# Side-chain replacements in a minibinder for a *Geotoga petraea* protein

The target is a probable DNA metabolism protein from *Geotoga petraea*.

Target sequence: MLIKYDNTIEGFYCVLYYVYKNKIKPQDITFDQNTLFQTKTLRIKTIQKISDYIFDWLNKNFSKKVHKKVYYVFLSNLPNKEVFIIKYLNLINKFGEKLDKTYKSEVINVIKDYYKKVSFESHRFKGLIRFKELKNGYFYSIIEPDHNILPIISHHFSNRLTYENFIIHDTKRSFAYVHDNNIKDIVEIKNMDMNVDNFYSDDEFIFQEAWKIYHKHLSIKERYNPKLQRNFMPKRYWKNLTEF

Starting binder sequence: EYDFSNMSIEEFKELMYKKFLEYKAAGGSLEKFMYDFFDVMEDYLEETNGTPEDMQELMNYMMELVS

Co-folded model of the target and the binder:
């Protein structure tokens, strides 16, 4: 069975709810849309109350360390990551969290490996990120990470650059974190073709591109559901999932 | 297994440097050192109730060693 959802953490929590409520075995599902067999397709709708319930359930039934690994692996580029996470949670639930400190399970090893990959990449960018000051007073940076680290590093910089106007743009995924007096959120930036060398080589070009991002953000807000634009990670999940 | 009780962050950095030199002398990859020692860092921070700032300090130090 192929499962489709909106690829948000909230949507994934709704998938977990469905899987556990219906006692679905992880070997009977896939999230890989490249599977072209005549597989039954199920679309899971994101429902905020269900997402919140699963968030609280994970925090109640598993340690913060386990929940953080789930989120980091969800952010990773691991193929079929959702199935690995479900298998991981099933193993931890059955055998206890002591299993998480061993290397005796292939699923545990994959989860640990991708958790470390996301962790190292996010810490590397926290130390290596360079902001360029734009003519409008915004600080702007481009990243091209292997993993979807923007939610992690945006939380980090929002706590340290509280009074600065800044943008962190993941050009590989076409998302940007915008931080100013009006917005502190991740927004989708469509139809932007940015060459990193051109971007840093021309101050007027940089100013025009930053202005387009800000202007597009206002447009996206007006045309799209704000929850979908904002909810790569809900702010109330940040405390438990992005520290360390 | 390490005993991290009463180990300062400076003492832990000394442990990290010592283990880095052992990996380097054994012909080990710097990436493998980072991956293997990450678990030790998390155990240290858990046992000493370390802060996110402590984690960033240790990660910065590790990246300086391997650069």
């Amino acid at each position: 069975m192929l499962i489709k959802y909106d690829n948000t953490i909230e949507g994934f929590y709704c998938v977990l709810y469905y899987v556990y409520k219906n006692k679905i075995k992880p070997q009977d599902i896939t999230f890989d849309q490249n599977t072209l067999f005549q597989t039954k397709t199920l679309r899971i709708k994101t429902i905020q109350k269900i997402s919140d319930y699963i968030f609280d359930w994970l925090n109640k039934n598993f340690s913060k360390k386990v929940h953080k690994k789930v989120y980091y692996v969800f952010l990773s580029n691991l193929p079929n990551k959702e199935v690995f996470i479900i298998k991981y949670l099933n193993l931890i639930n059955k055998f206890g969290e002591k299993l998480d400190k061993t290397y005796k399970s292939e699923v545990i090893n994959v989860i640990k490996d991708y958790y470390k990959k996301v962790s190292f990449e996010s810490h590397r960018f926290k130390g290596l990120i360079r902001f360029k000051e734009l003519k409008n007073g915004y600080f702007y940076s481009i990243i091209e990470p292997d993993h979807n680290i923007l939610p992690i590093i945006s939380h980090h910089f929002s706590n340290r650059l509280t009074y600065e106007n800044f943008i962190i743009h993941d050009t590989k995924r076409s998302f940007a974190y915008v931080h100013d007096n009006n917005i502190k959120d991740i927004v989708e930036i469509k139809n932007m073709d940015m060459n990193v060398d051109n971007f840093y080589s021309d101050d007027e070009f940089i100013f025009q591109e930053a202005w387009k991002i800000y202007h597009k953000h206002l447009s996206i807000k007006e045309r799209y559901n704000p929850k979908l634009q904002r909810n790569f990670m809900p702010k109330r999940y940040w405390k438990n999932l992005t520290e360390f | 297994e390490y005993d991290f009780s009463n180990m300062s962050i400076e003492e832990f950095k000394e442990l990290m440097y010592k283990k880095f030199l052992e990996y380097k002398a054994a012909g080990g990859s710097l990436e493998k050192f980072m991956y293997d020692f990450f678990d030790v860092m998390e155990d240290y921070l858990e046992e000493t109730n370390g802060t996110p700032e402590d984690m960033q300090e240790l990660m910065n130090y590790m990246m300086e060693l391997v650069s």

All structures and binding changes described here are computational predictions, not experimental observations.

## Design 1: methionine 63 to phenylalanine

Per the model, replacing methionine 63 with phenylalanine probably boosts affinity by a large margin. This position lies in the binder's third helix, where methionine rests against target His123 and Arg124. Phenylalanine keeps those contacts and also reaches target Phe120, while binder Met55 and Gln56 newly engage His123. A broad, rigid ring seems to cover this partly aromatic surface better than a flexible chain. This design becomes the parent, the sequence on which further replacements are made.

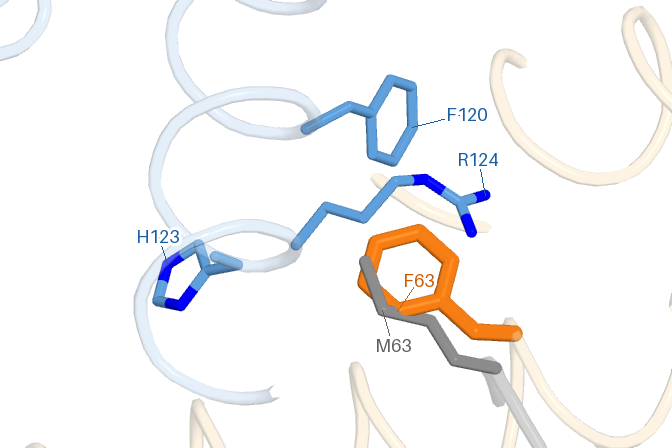
Methionine 63 (old side chain, gray) to phenylalanine (new, orange), with target Phe120, His123 and Arg124 in blue. Dashes in these pictures mark polar contacts in a single prediction; the text follows the consensus of the predictions, so the two can differ.

## Design 2: phenylalanine 63 to glutamate

With phenylalanine 63 changed to glutamate, the binder appears in the model to bind far less tightly. Glutamate forms a salt bridge with target Arg124 but gives up the ring's packing against Phe120, His123 and Arg124. An exposed charge pair competes with water, and here it seems a poor trade for buried nonpolar surface. Phe63 stays.

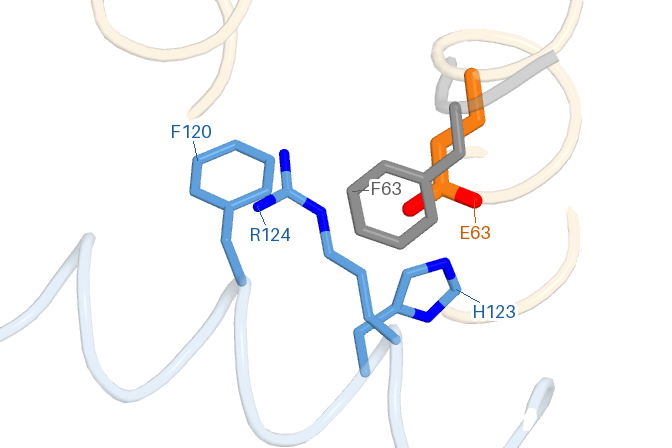
Phenylalanine 63 to glutamate, with target Phe120, His123 and Arg124.

## Design 3: phenylalanine 38 to isoleucine, glutamate 46 to tyrosine

With phenylalanine 38 to isoleucine and glutamate 46 to tyrosine, predicted binding comes out much weaker than the parent's. Both sit in the binder's second helix. Phe38 spans target Tyr115, Lys116, Ser119 and Phe120, whereas the smaller isoleucine reaches only Lys116 and Phe120. Tyr46 trades a salt bridge with target Lys65 for packing on Lys65 and Phe244. Binder Asp39 also loses its hydrogen bond to target Tyr103. Reduced coverage at 38 is a plausible cause, though the pair cannot be separated. Neither is kept.

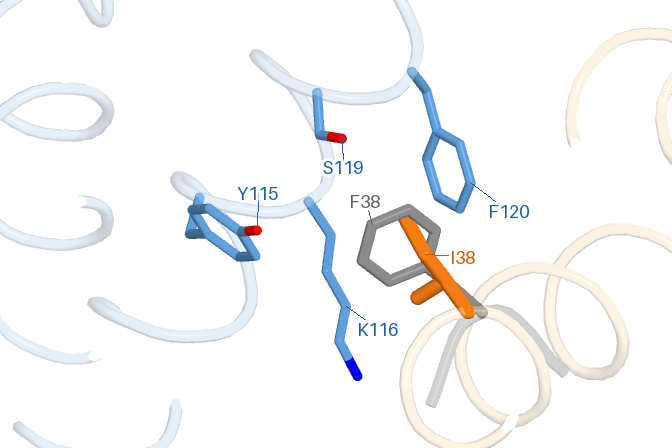
Phenylalanine 38 to isoleucine, with target Tyr115, Lys116, Ser119 and Phe120.

## Design 4: aspartate 39 to glutamate, glutamate 53 to threonine

Against the parent, aspartate 39 to glutamate with glutamate 53 to threonine is predicted to make a far poorer binder. The longer Glu39, in the second helix, keeps the salt bridge to target Lys116 but loses the hydrogen bond to Tyr103. Uncharged Thr53, in the third helix, gives up a salt bridge to target Arg160 and finds no lasting partner. Binder Phe38 also shifts from target Tyr115 and Lys116 toward His123. Either lost polar link, or this shift, could be responsible. The parent stands.

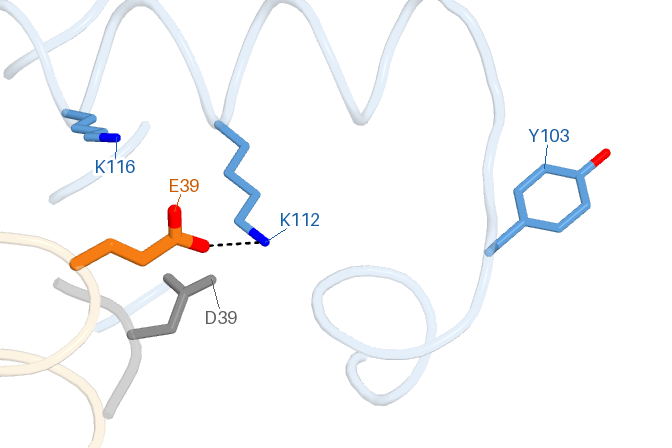
Aspartate 39 to glutamate, with target Tyr103, Lys112 and Lys116.

## Design 5: glutamate 42 to arginine, methionine 55 to alanine

Given glutamate 42 to arginine and methionine 55 to alanine, predicted binding drops sharply. In the parent, second-helix Glu42 lies against target Tyr115 and hydrogen-bonds to it, while third-helix Met55 packs on target His123 and Phe244. The model cannot place the variant reliably, so its contacts are unknown. Arginine brings positive charge toward a lysine-rich surface and alanine removes packing bulk, and either might hurt. Both are discarded.

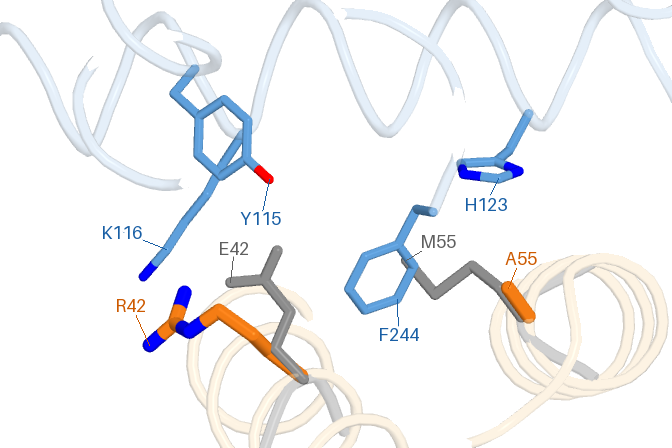
Glutamate 42 to arginine and methionine 55 to alanine, laid onto the parent's pose, with target Tyr115, Lys116, His123 and Phe244.

## Design 6: glutamate 42 to alanine, glutamate 46 to leucine

In terms of predicted binding, glutamate 42 to alanine with glutamate 46 to leucine is a large step backward. These side chains cannot form the parent's hydrogen bond from position 42 to target Tyr115 or its salt bridge from 46 to target Lys65. Again the binder's placement is uncertain, so blaming the lost acidic groups is an inference from the parent's structure. The parent is unchanged.

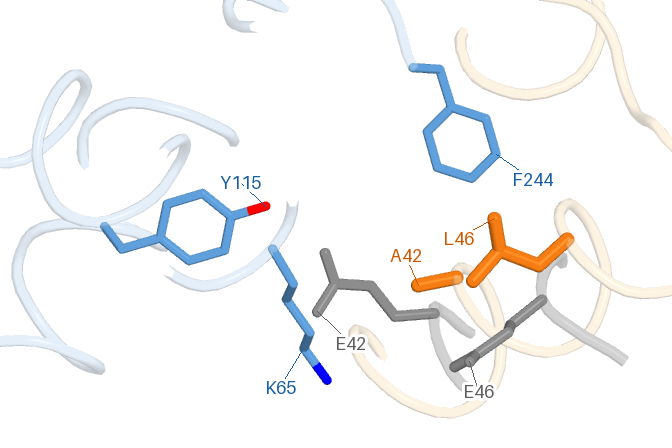
Glutamate 42 to alanine and glutamate 46 to leucine, with target Lys65, Tyr115 and Phe244.

## Design 7: proline 52 to glutamate, methionine 55 to tyrosine

Per the model, proline 52 to glutamate with methionine 55 to tyrosine probably boosts affinity. Both lie early in the third helix, facing the target's terminal Phe244. Where proline packs on that residue, Glu52 hydrogen-bonds to its backbone. Tyr55 keeps methionine's packing on Phe244 but leaves target His123.

The neighbors adjust too. Binder Glu42 gains a salt bridge to target Lys65 and packing on Phe244. Binder Asn60 gains a hydrogen bond to His123, while Gln56 loses some of its hold on His123 and its packing on target Lys126. A better grip around Phe244 may explain the gain, but neither replacement can be credited alone. Both pass into the new parent.

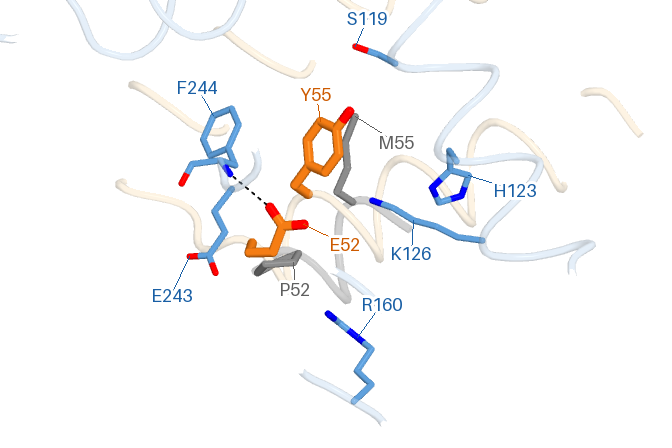
Proline 52 to glutamate and methionine 55 to tyrosine, with target Ser119, His123, Lys126, Arg160, Glu243 and Phe244.

## Design 8: leucine 45 to glutamate, glutamate 46 to serine

With leucine 45 to glutamate and glutamate 46 to serine, the modelled binder appears to bind much less tightly. Leu45, in the second helix, packs on target Phe244, but glutamate there makes no stable contact. Ser46 only grazes target Lys65, where Glu46 forms salt bridges to Lys65 and Lys101. Binder Glu42 and Glu52 also lose touch with Phe244, suggesting that the whole grip on this residue loosens. Neither replacement is kept.

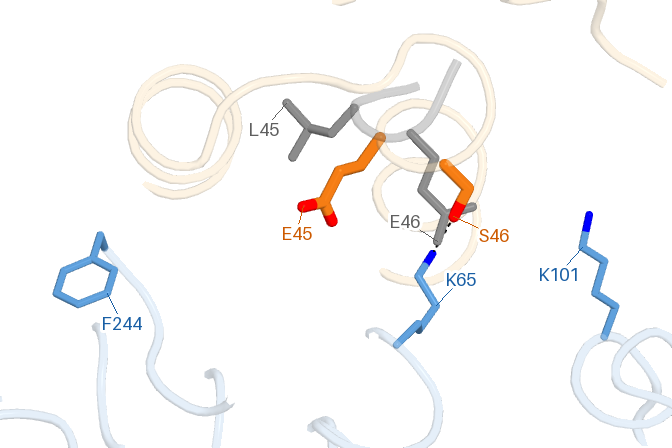
Leucine 45 to glutamate and glutamate 46 to serine, with target Lys65, Lys101 and Phe244.

## Design 9: asparagine 60 to serine

With asparagine 60 changed to serine, predicted binding comes out about equal to the parent's. At this third-helix position, serine preserves asparagine's hydrogen bonding to target His123, including the bond involving backbone. Either small polar side chain seems sufficient. The parent retains Asn60.

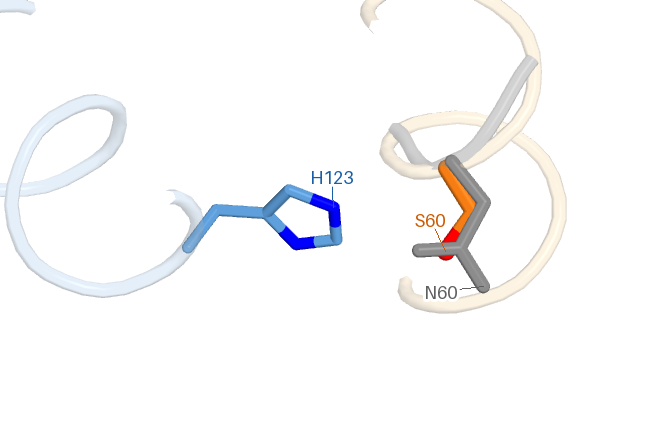
Asparagine 60 to serine, with target His123.

## Design 10: methionine 34 to leucine

Against the parent, methionine 34 to leucine is predicted to leave binding essentially unchanged. From the second helix, both side chains pack on target Phe120. They are similar in size and both hydrophobic, which probably makes them interchangeable here. Met34 stays.

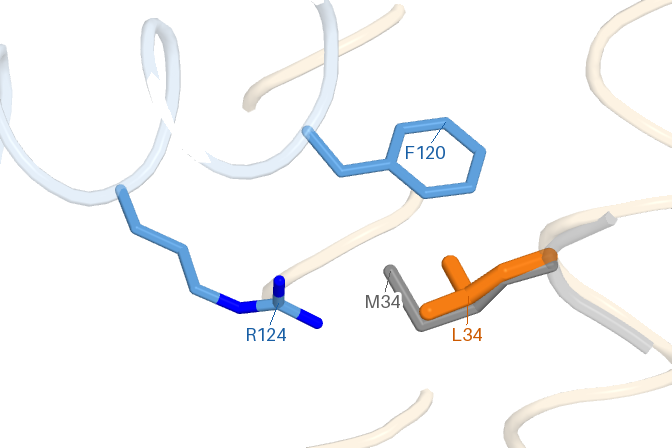
Methionine 34 to leucine, with target Phe120 and Arg124.

## Design 11: glutamate 42 to serine, tyrosine 55 to valine

Given glutamate 42 to serine and tyrosine 55 to valine, computed binding falls steeply. The parent's Glu42 links target Lys65, Tyr115 and Phe244, and its Tyr55 also rests on Phe244. The shorter side chains probably cannot span those distances, although the model finds no dependable arrangement in which to check. Neither is carried forward.

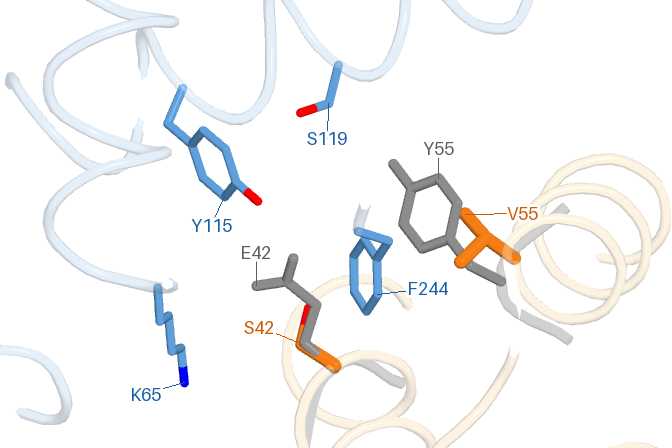
Glutamate 42 to serine and tyrosine 55 to valine, with target Lys65, Tyr115, Ser119 and Phe244.

## Design 12: glutamate 46 to tryptophan

In terms of predicted binding, glutamate 46 to tryptophan is neither a gain nor a loss. The salt bridges to target Lys65 and Lys101 disappear, as does binder Glu42's bridge to Lys65. In exchange, the large ring packs on target Lys64, Lys65 and Phe244, apparently enough to compensate. Position 46 therefore need not be acidic, which hints that the partner replacements matter in designs 3, 6 and 8. The parent keeps Glu46.

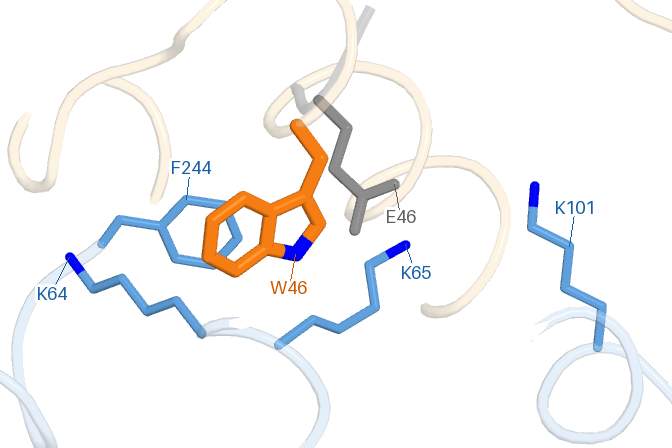
Glutamate 46 to tryptophan, with target Lys64, Lys65, Lys101 and Phe244.

## Design 13: tyrosine 35 to glutamate, aspartate 43 to glutamine

Per the model, tyrosine 35 to glutamate with aspartate 43 to glutamine probably lowers affinity greatly. In the parent's second helix, Tyr35 lies across target Asp113, Lys116, Lys117 and Phe120, and Asp43 forms a salt bridge with target Lys101. The variant's position on the target is unresolved. Loss of the ring's broad packing, or of the charge at 43, could account for the result. Both replacements are dropped.

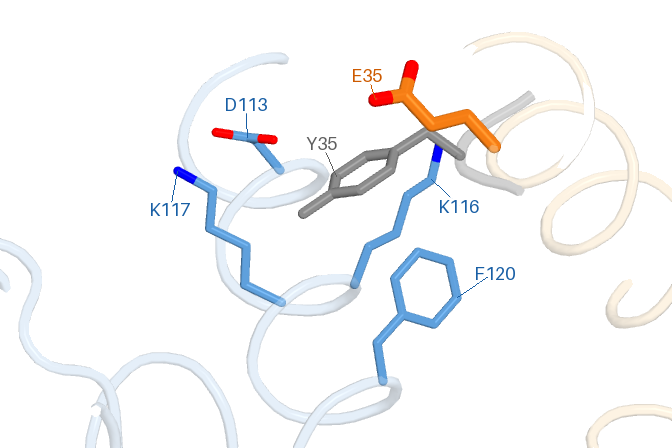
Tyrosine 35 to glutamate, with target Asp113, Lys116, Lys117 and Phe120.

## Design 14: tyrosine 35 to asparagine, phenylalanine 63 to valine

With tyrosine 35 to asparagine and phenylalanine 63 to valine, the binder appears to bind far less tightly in the prediction. Both original rings pack on target Phe120 and its neighbors. Asn35 only brushes target Lys116 and Phe120, and Val63 scarcely reaches target His123. Binder Asp39 also loses its hydrogen bond to target Tyr103. The smaller side chains probably leave this patch poorly covered, though their shares of the loss are unknown. The parent stands.

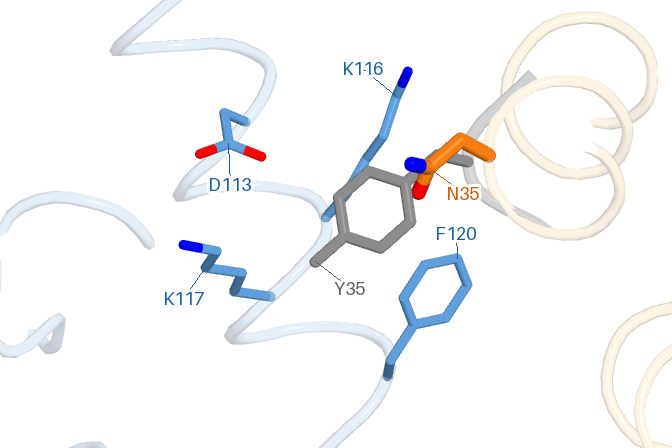
Tyrosine 35 to asparagine, with target Asp113, Lys116, Lys117 and Phe120.

## Design 15: leucine 45 to isoleucine, asparagine 60 to leucine

With leucine 45 to isoleucine and asparagine 60 to leucine, predicted binding comes out much weaker than the parent's. Ile45 still packs on target Phe244, but Leu60 loses the hydrogen bonding to target His123 and makes only glancing contact. Since serine preserves both that bonding and predicted binding, lost polarity at 60 is a reasonable suspect. Isoleucine's branching near the backbone may also suit the helix less well. Neither is kept.

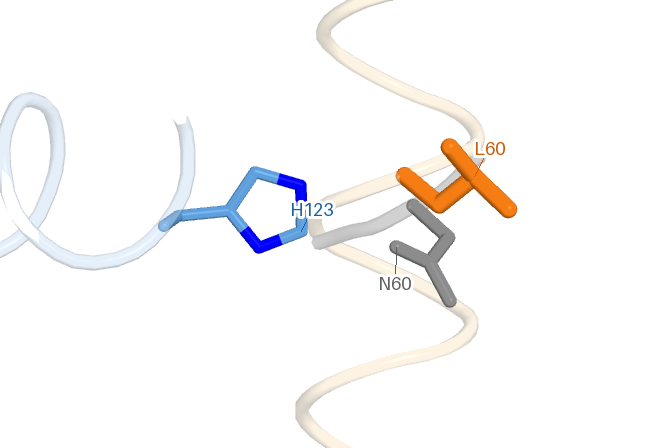
Asparagine 60 to leucine, with target His123.

## What this target wants from a binder

The best design overall is design 7, which carries methionine 63 to phenylalanine, proline 52 to glutamate and methionine 55 to tyrosine. It is predicted to bind far better than the starting binder, and its interface is modelled with confidence.

Final binder sequence: EYDFSNMSIEEFKELMYKKFLEYKAAGGSLEKFMYDFFDVMEDYLEETNGTEEDYQELMNYMFELVS

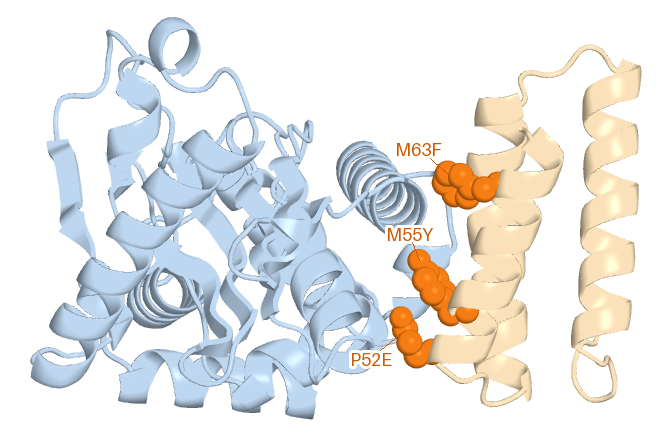
The final complex, with the target in pale blue, the binder in pale orange and side chains that differ from the start as orange spheres.

The predictions favor broad nonpolar coverage of target Phe120 and its helix. Binder Phe63 has the clearest support, with aromatic rings at 35 and 38 also favored. Met34, Met59 and Met62 complete the patch, and leucine serves equally well at 34.

Around target Phe244, the predictions favor binder Leu45 and the combination of Glu52 and Tyr55. They also favor Glu42, which joins this site to target Lys65 and Tyr115, although it is only ever replaced alongside another residue.

At the polar edges, the preferred design pairs binder Asp39 with target Tyr103 and Lys116, Asp43 with target Lys101, and Glu53 is best left acidic. Binder position 60 suits asparagine or serine for hydrogen bonding to target His123, and 46 accepts glutamate or tryptophan.

The predictions argue against trading the ring at binder position 63 for a salt bridge. With less certainty, because the evidence comes from paired replacements, they also argue against shrinking 35, 38 or 55, removing the acid at 42, putting a charge at 45 or making 60 nonpolar.